Side-chain swaps in a minibinder against a Bacteroidota response regulator

The target is a response regulator from Bacteroidota, possibly just one domain of it.

Target sequence: MNKNAPILIIEDDIDDQKFLQEIFIKLNYLNELVFLNDGEEAIEYLMQMKKVPFLIISDLNMPKINGIELRARVKENQAINIKCVPYILFSTTVAKNYIDDAYTMGIQGYFKKPIDPVELMAILKTIIEYWKFSYAPGMYM

Starting binder: GKFTEEQGAKLRATRWSLKVAAEVIAEKGDKLSAAQNAELRAMGKRALALGPKAFLEIFPLERLREYAKNKNVRPIVGRLIELHAIVKASQ

All structures and binding outcomes here are computational predictions, not assay results.

The first variant was W16→N, in the binder's first helix. The tryptophan had packed against target D16, F19, K113 and L120 and hydrogen-bonded to the backbone of P114. Introducing N16 lowered the predicted affinity, so the starting design remained the template for further swaps. No reliable binding pose emerged, probably because a small polar amide could not cover the largely hydrophobic patch under the ring.

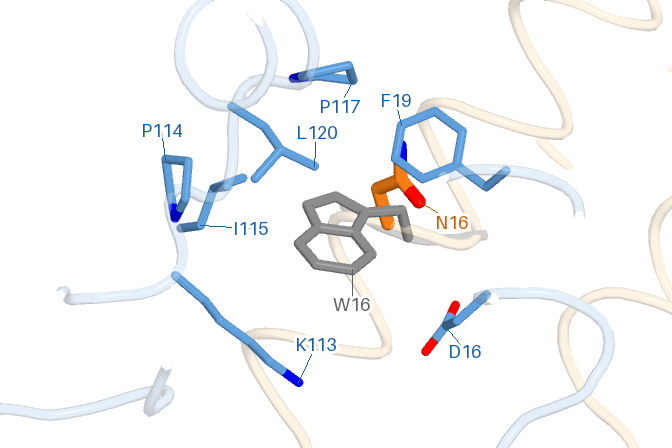
W16→N overlaid on the earlier pose, with the old side chain gray, the new one orange, and target residues including F19, K113 and L120 blue. Each close-up shows one of several predicted models, with close polar atoms joined by dashes; the text counts only contacts that most of the models share.

R12→M, K19→I and V20→F came together. Binder R12 had lain against target K18 and F19 and paired with E22, binder K19 had salt-bridged target D13 and D16, and V20 had touched target K113 and I115. The variant was predicted to be affinity-lowering, and its placement was uncertain. Lost charge pairs or crowding by the phenylalanine could have been responsible.

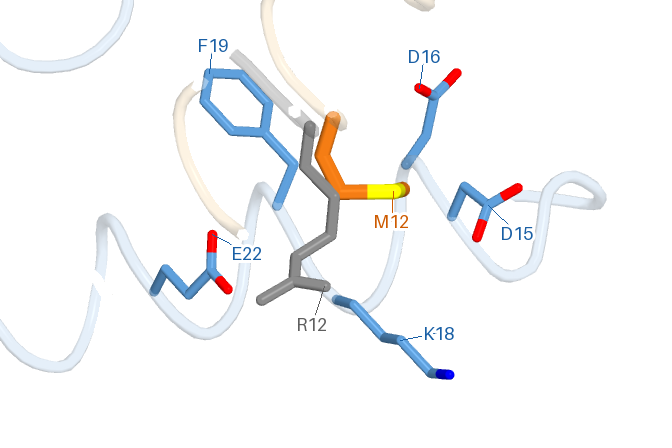
R12→M overlaid on the earlier pose near target K18, F19 and E22.

Next were R15→K, K19→R and E23→I. Binder R15 had paired with target D13, D15 and D16, K19 shared target D13 and D16, and E23 had rested on target T92. The model suggested lower affinity than before and gave no dependable pose. Both basic positions kept their charge, so side-chain geometry or the loss of polar E23 may have mattered.

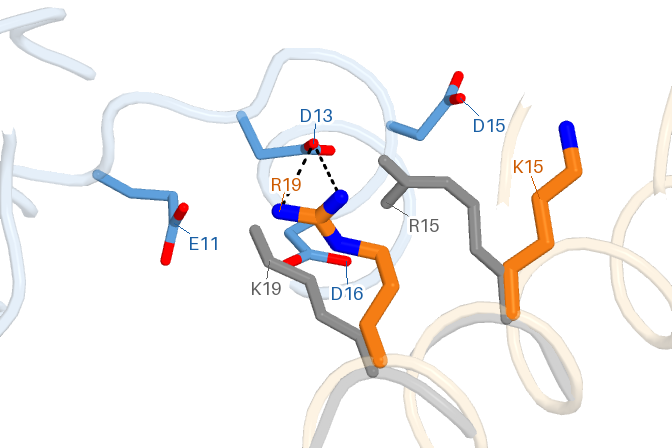
K19→R and R15→K beside target E11, D13, D15 and D16.

K19→T alone replaced the lysine that bridged to target D13 and D16. Predicted binding was roughly preserved, and the template stayed. The threonine made no lasting target contact, which suggested that those bridges contributed little net benefit, perhaps because binder R15 already engaged the same aspartates.

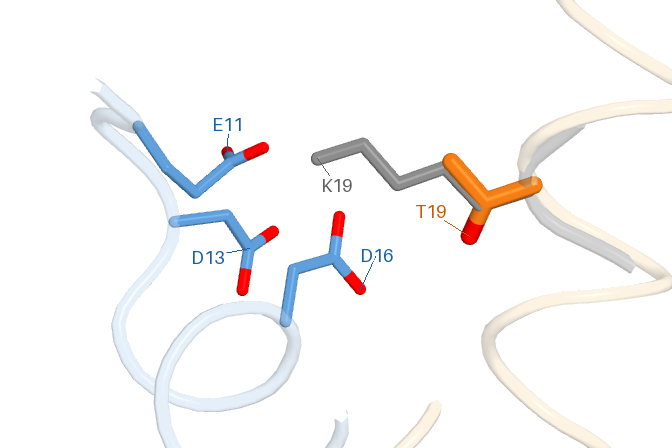
K19→T near target E11, D13 and D16.

The next variant combined A9→E, W16→Y and E27→Q. Binder A9 had only grazed target E22, W16 had occupied the patch around target F19 and L120, and E27 had hydrogen-bonded to target N61 and touched T93. The set was expected to strengthen the complex and became the template.

Y16 packed on target F19, P117 and L120 and kept the backbone bond to P114, while Q27 hydrogen-bonded to target T92 and T93. E9 gained a salt bridge to target K26 but sat against like-charged E22, and binder E39 came near target D116. A well-fitting ring and a neutral partner for the threonines were plausible benefits, though no swap could be credited individually.

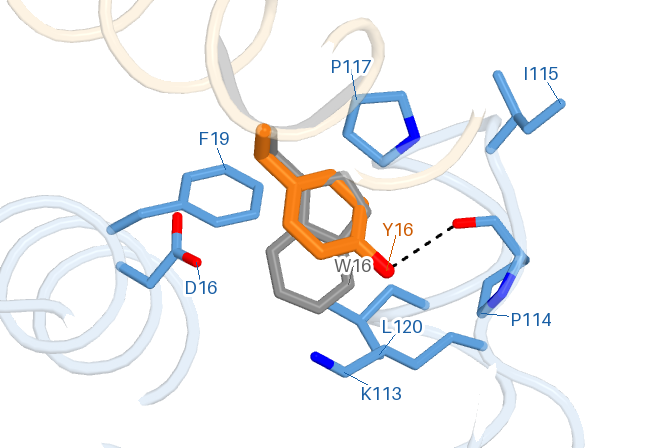
W16→Y among target F19, K113, P114, P117 and L120.

K28→A shortened a first-helix lysine that had no persistent target contact. According to the prediction, it bound about as well as the template, and it was not kept. The alanine made no contact either. Binder K19 gained a bridge to target E11 and binder E39 drew away from target D116, without evident benefit.

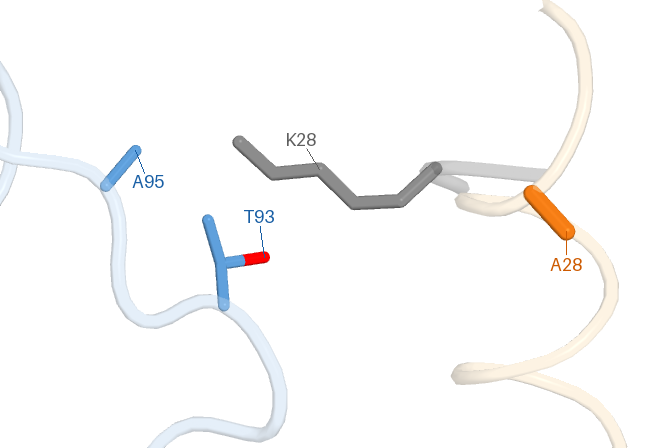
K28→A near target T93 and A95.

E39→K reversed a second-helix charge that had sat close to target D116. Introducing it left predicted affinity about the same, and the template was unchanged. The lysine did form a salt bridge with D116, but an exposed ion pair may gain little over contact with water.

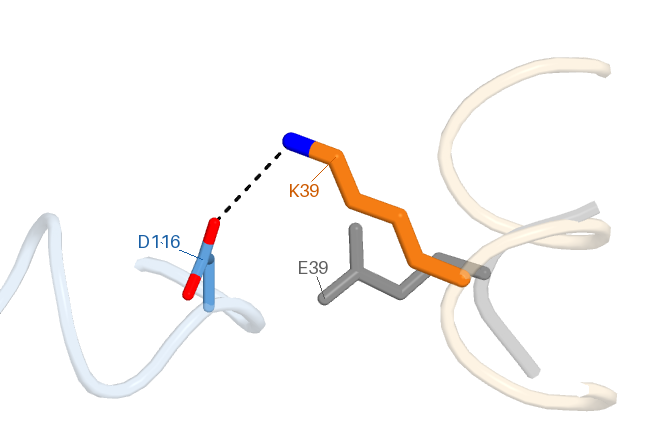
E39→K beside target D116.

Y16→T removed the ring that covered target F19, P117 and L120 and bonded to the P114 backbone. The variant was predicted to be strongly affinity-lowering, with no trustworthy pose. As with asparagine, a short polar side chain apparently could not do the aromatic's job.

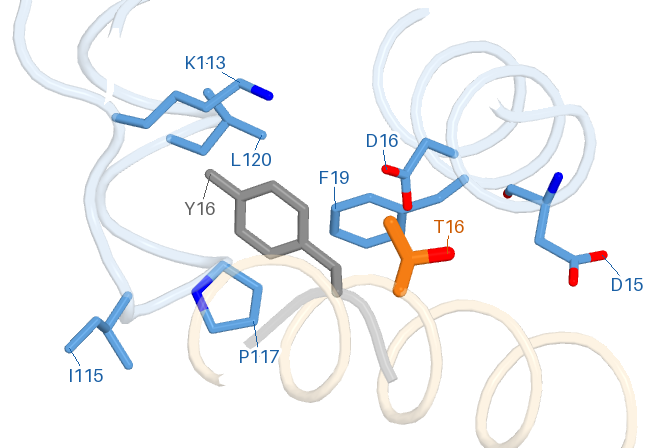
Y16→T overlaid on the earlier pose near target F19, P117 and L120.

G1→M changed the binder's N-terminal residue, which had no stable contact with the target. The model suggested higher affinity than before, and this became the template. M1 also stayed off the interface. Binder E23 gained a hydrogen bond to target T92 and binder E39 moved away from target D116, but how the methionine helped was unclear.

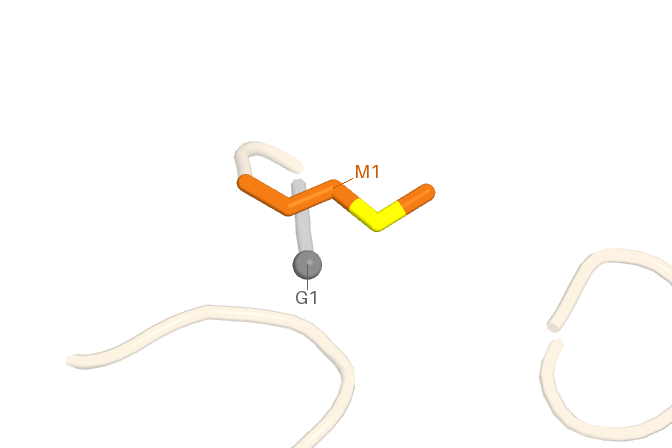
G1→M, with no target residue close enough to draw.

R12→Q, A13→S and K45→R followed. Binder R12 had touched target K18 and paired with E22, A13 had nestled against target F19 and P117, and second-helix K45 had bridged to target D15. Predicted binding was greatly diminished, and the pose was unresolved. Losing the charge opposite E22, or putting a hydroxyl into a snug nonpolar site, might each have contributed.

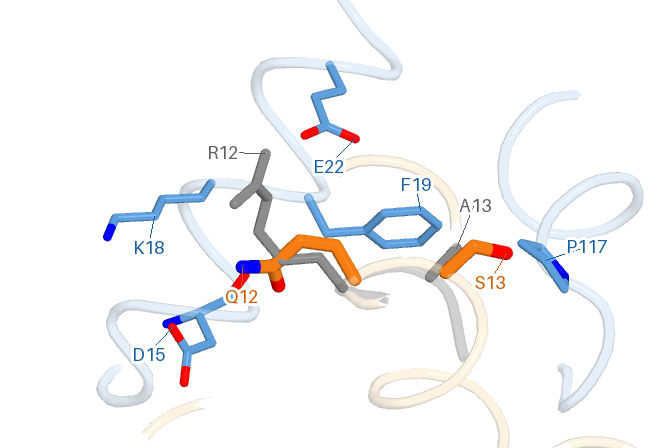
R12→Q and A13→S near target K18, F19, E22 and P117.

M43→L altered a second-helix residue with no regular target contact. It was expected to weaken the complex and was dropped. The leucine made no contact either, so the interface offered no explanation, though the binder's own packing may have changed.

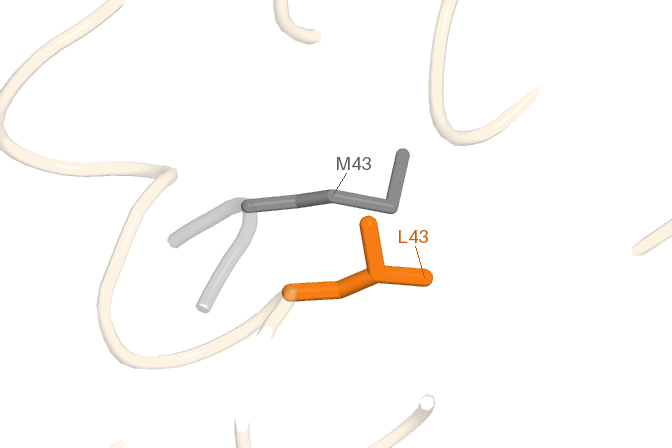
M43→L, with no target residue within drawing range.

K19→R was then tried alone, at a lysine now paired with target E11, D13 and D16. According to the prediction, it bound far worse than the template. The arginine kept those partners, added target D12 and packed on D13, while binder E23 lost its hydrogen bond to target T92. Fitting the larger group may have disturbed neighboring contacts, and the extra salt bridge did not make up for it.

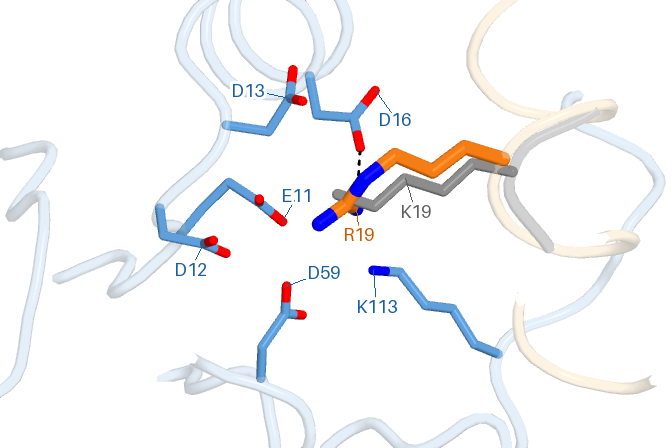
K19→R among target E11, D12, D13 and D16.

G8→A added a methyl group at a first-helix position with no sustained target contact. Introducing it raised predicted affinity by a large margin, making it the template. A8 did not engage the target either. Alanine favors helices much more than glycine does, so it may have steadied the helix carrying most of the interface.

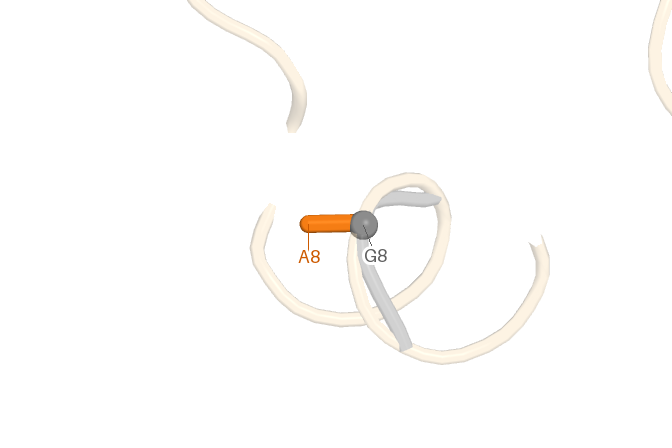
G8→A, with no target residue near enough to show.

E9→N, S17→M and K19→T came next. Binder E9 had lain against target E22, S17 had packed on target I115 and hydrogen-bonded to its backbone, and K19 had paired with target E11 and D16, close to like-charged K113. The variant was predicted to be strongly affinity-lowering and had no convincing pose. Since T19 had been tolerated on an earlier template, replacing the small serine and its hydrogen bond was a reasonable suspect, though unproven.

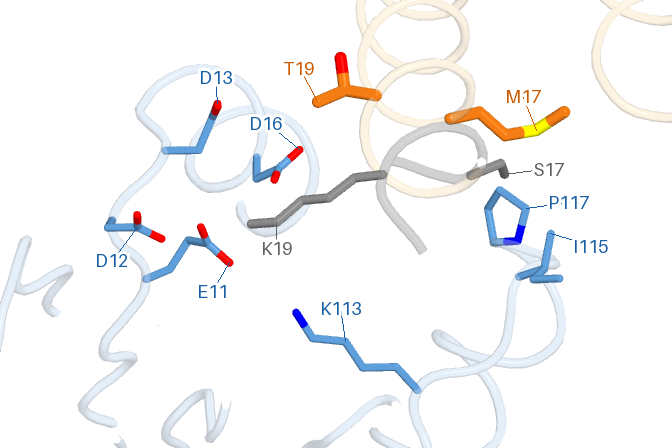
K19→T and S17→M overlaid on the earlier pose near target E11, D16 and I115.

K19→R returned on the A8 template, where the lysine bridged to target E11 and D16. The model suggested far lower affinity than before. R19 added a bridge to target D12 and packed on D13, still near K113. Binder R12, R15 and Y16 gained packing contacts, but second-helix R41 lost its bridges to target D13 and D16. The new arginine may have displaced R41 from that acidic cluster.

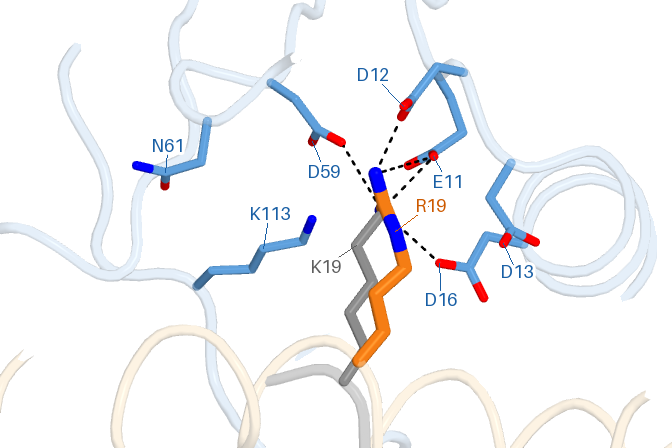
K19→R near target E11, D12, D13, D16 and K113.

K19→R was next combined with V24→I and I25→Y. Binder K19 had the same partners as before, V24 had touched target T92, and I25 had no consistent contact. Predicted binding was enhanced, and all three swaps entered the template.

R19 paired with target E11, D12 and D16, this time without pressing on D13 or costing R41 its bridges. I24 reached target I115 as well as T92, Q27 gained packing on T92, and Y25 stayed off the interface. Given the result for R19 alone, one or both companion swaps made the difference, perhaps by seating the helix so that the arginine fitted.

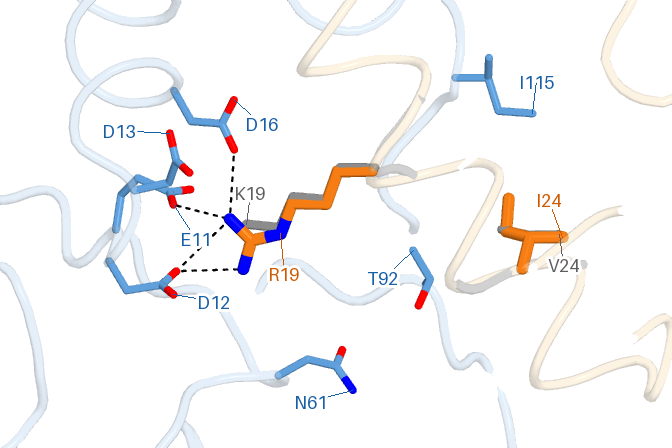
K19→R and V24→I with target E11, D12, D16, T92 and I115.

R15→E, R41→E and L48→Q followed. Binder R15 had paired with target D13 and D15, R41 with target D13 and D16, and second-helix L48 had rested on target D15. The set was expected to weaken the complex severely, and no credible pose was found. Glutamates facing a cluster of aspartates probably turned attraction into repulsion.

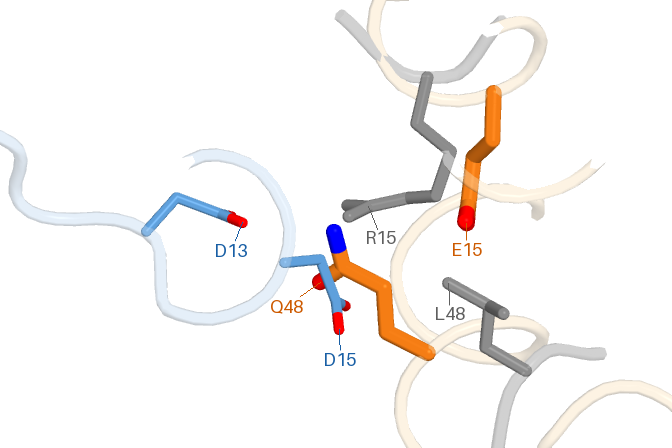
R15→E and L48→Q overlaid on the earlier pose near target D13 and D15.

E9→G, R12→M and R79→K were made together. Binder E9 had touched target E22, R12 had packed on target D15 and K18 and paired with E22, and fifth-helix R79 had lain on target P117. According to the prediction, the variant bound far worse than the template. G9 and K79 lost contact, while M12 packed on target K18, F19 and E22 without a salt bridge. Binder R19 took over target D13 from R15, and S17 and Q27 lost some packing. The missing charge and a helix-loosening glycine were both plausible causes.

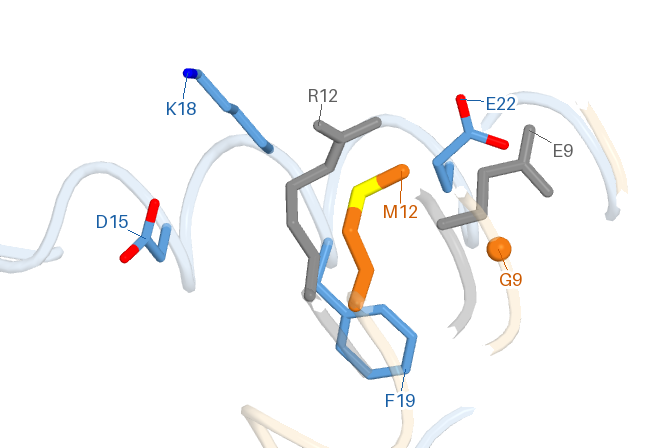
R12→M and E9→G near target D15, K18, F19 and E22.

Q27→L replaced the glutamine that packed against and hydrogen-bonded to target T92 and T93. Introducing it sharply lowered predicted affinity. The leucine only brushed the threonines, and target D16 switched partners from binder R41 to R15. Leucine cannot form side-chain hydrogen bonds, which likely loosened this end of the helix.

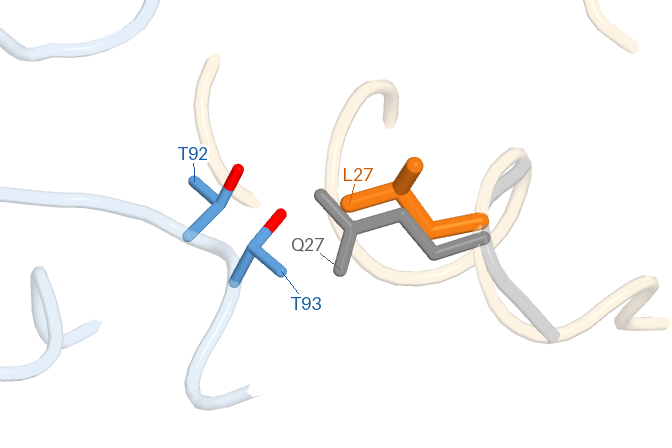
Q27→L beside target T92 and T93.

The best design overall carried G1→M, G8→A, A9→E, W16→Y, K19→R, V24→I, I25→Y and E27→Q. It had a confidently modelled interface and was predicted to bind far better than the start.

Final binder: MKFTEEQAEKLRATRYSLRVAAEIYAQKGDKLSAAQNAELRAMGKRALALGPKAFLEIFPLERLREYAKNKNVRPIVGRLIELHAIVKASQ

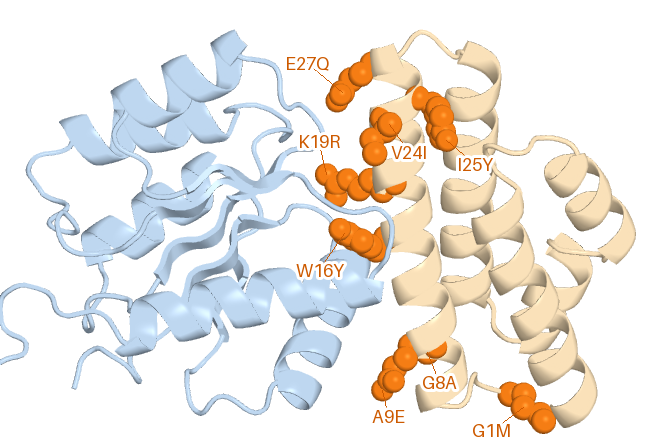
The whole final complex, with the target pale blue, the binder pale orange and the side chains that differ from the start as orange spheres.

For this target, the predictions favor a well-formed first helix with an aromatic at binder position 16, covering target F19, P117 and L120 and bonding to the P114 backbone. Around it, the best design had small A13 against target F19 and P117, S17 bonded to the target I115 backbone, and aliphatic V20 and I24 on I115, although these were never varied singly. Further along, the models favor a hydrogen-bonding residue such as Q27 for target T92 and T93, with E23 also engaging T92.

They also favor positive charge facing the acidic surface, with binder R15 and R41 at target D13, D15 and D16, and R12 at target E22. Position 19 depended on context, and arginine was favored only alongside I24 and Y25. The things to avoid are short polar residues at 16, leucine at 27, acids opposite the aspartates, and glycine in the first helix. Extra salt bridges did not reliably improve predicted binding, whereas positions off the interface, such as 1, 8 and 43, did matter.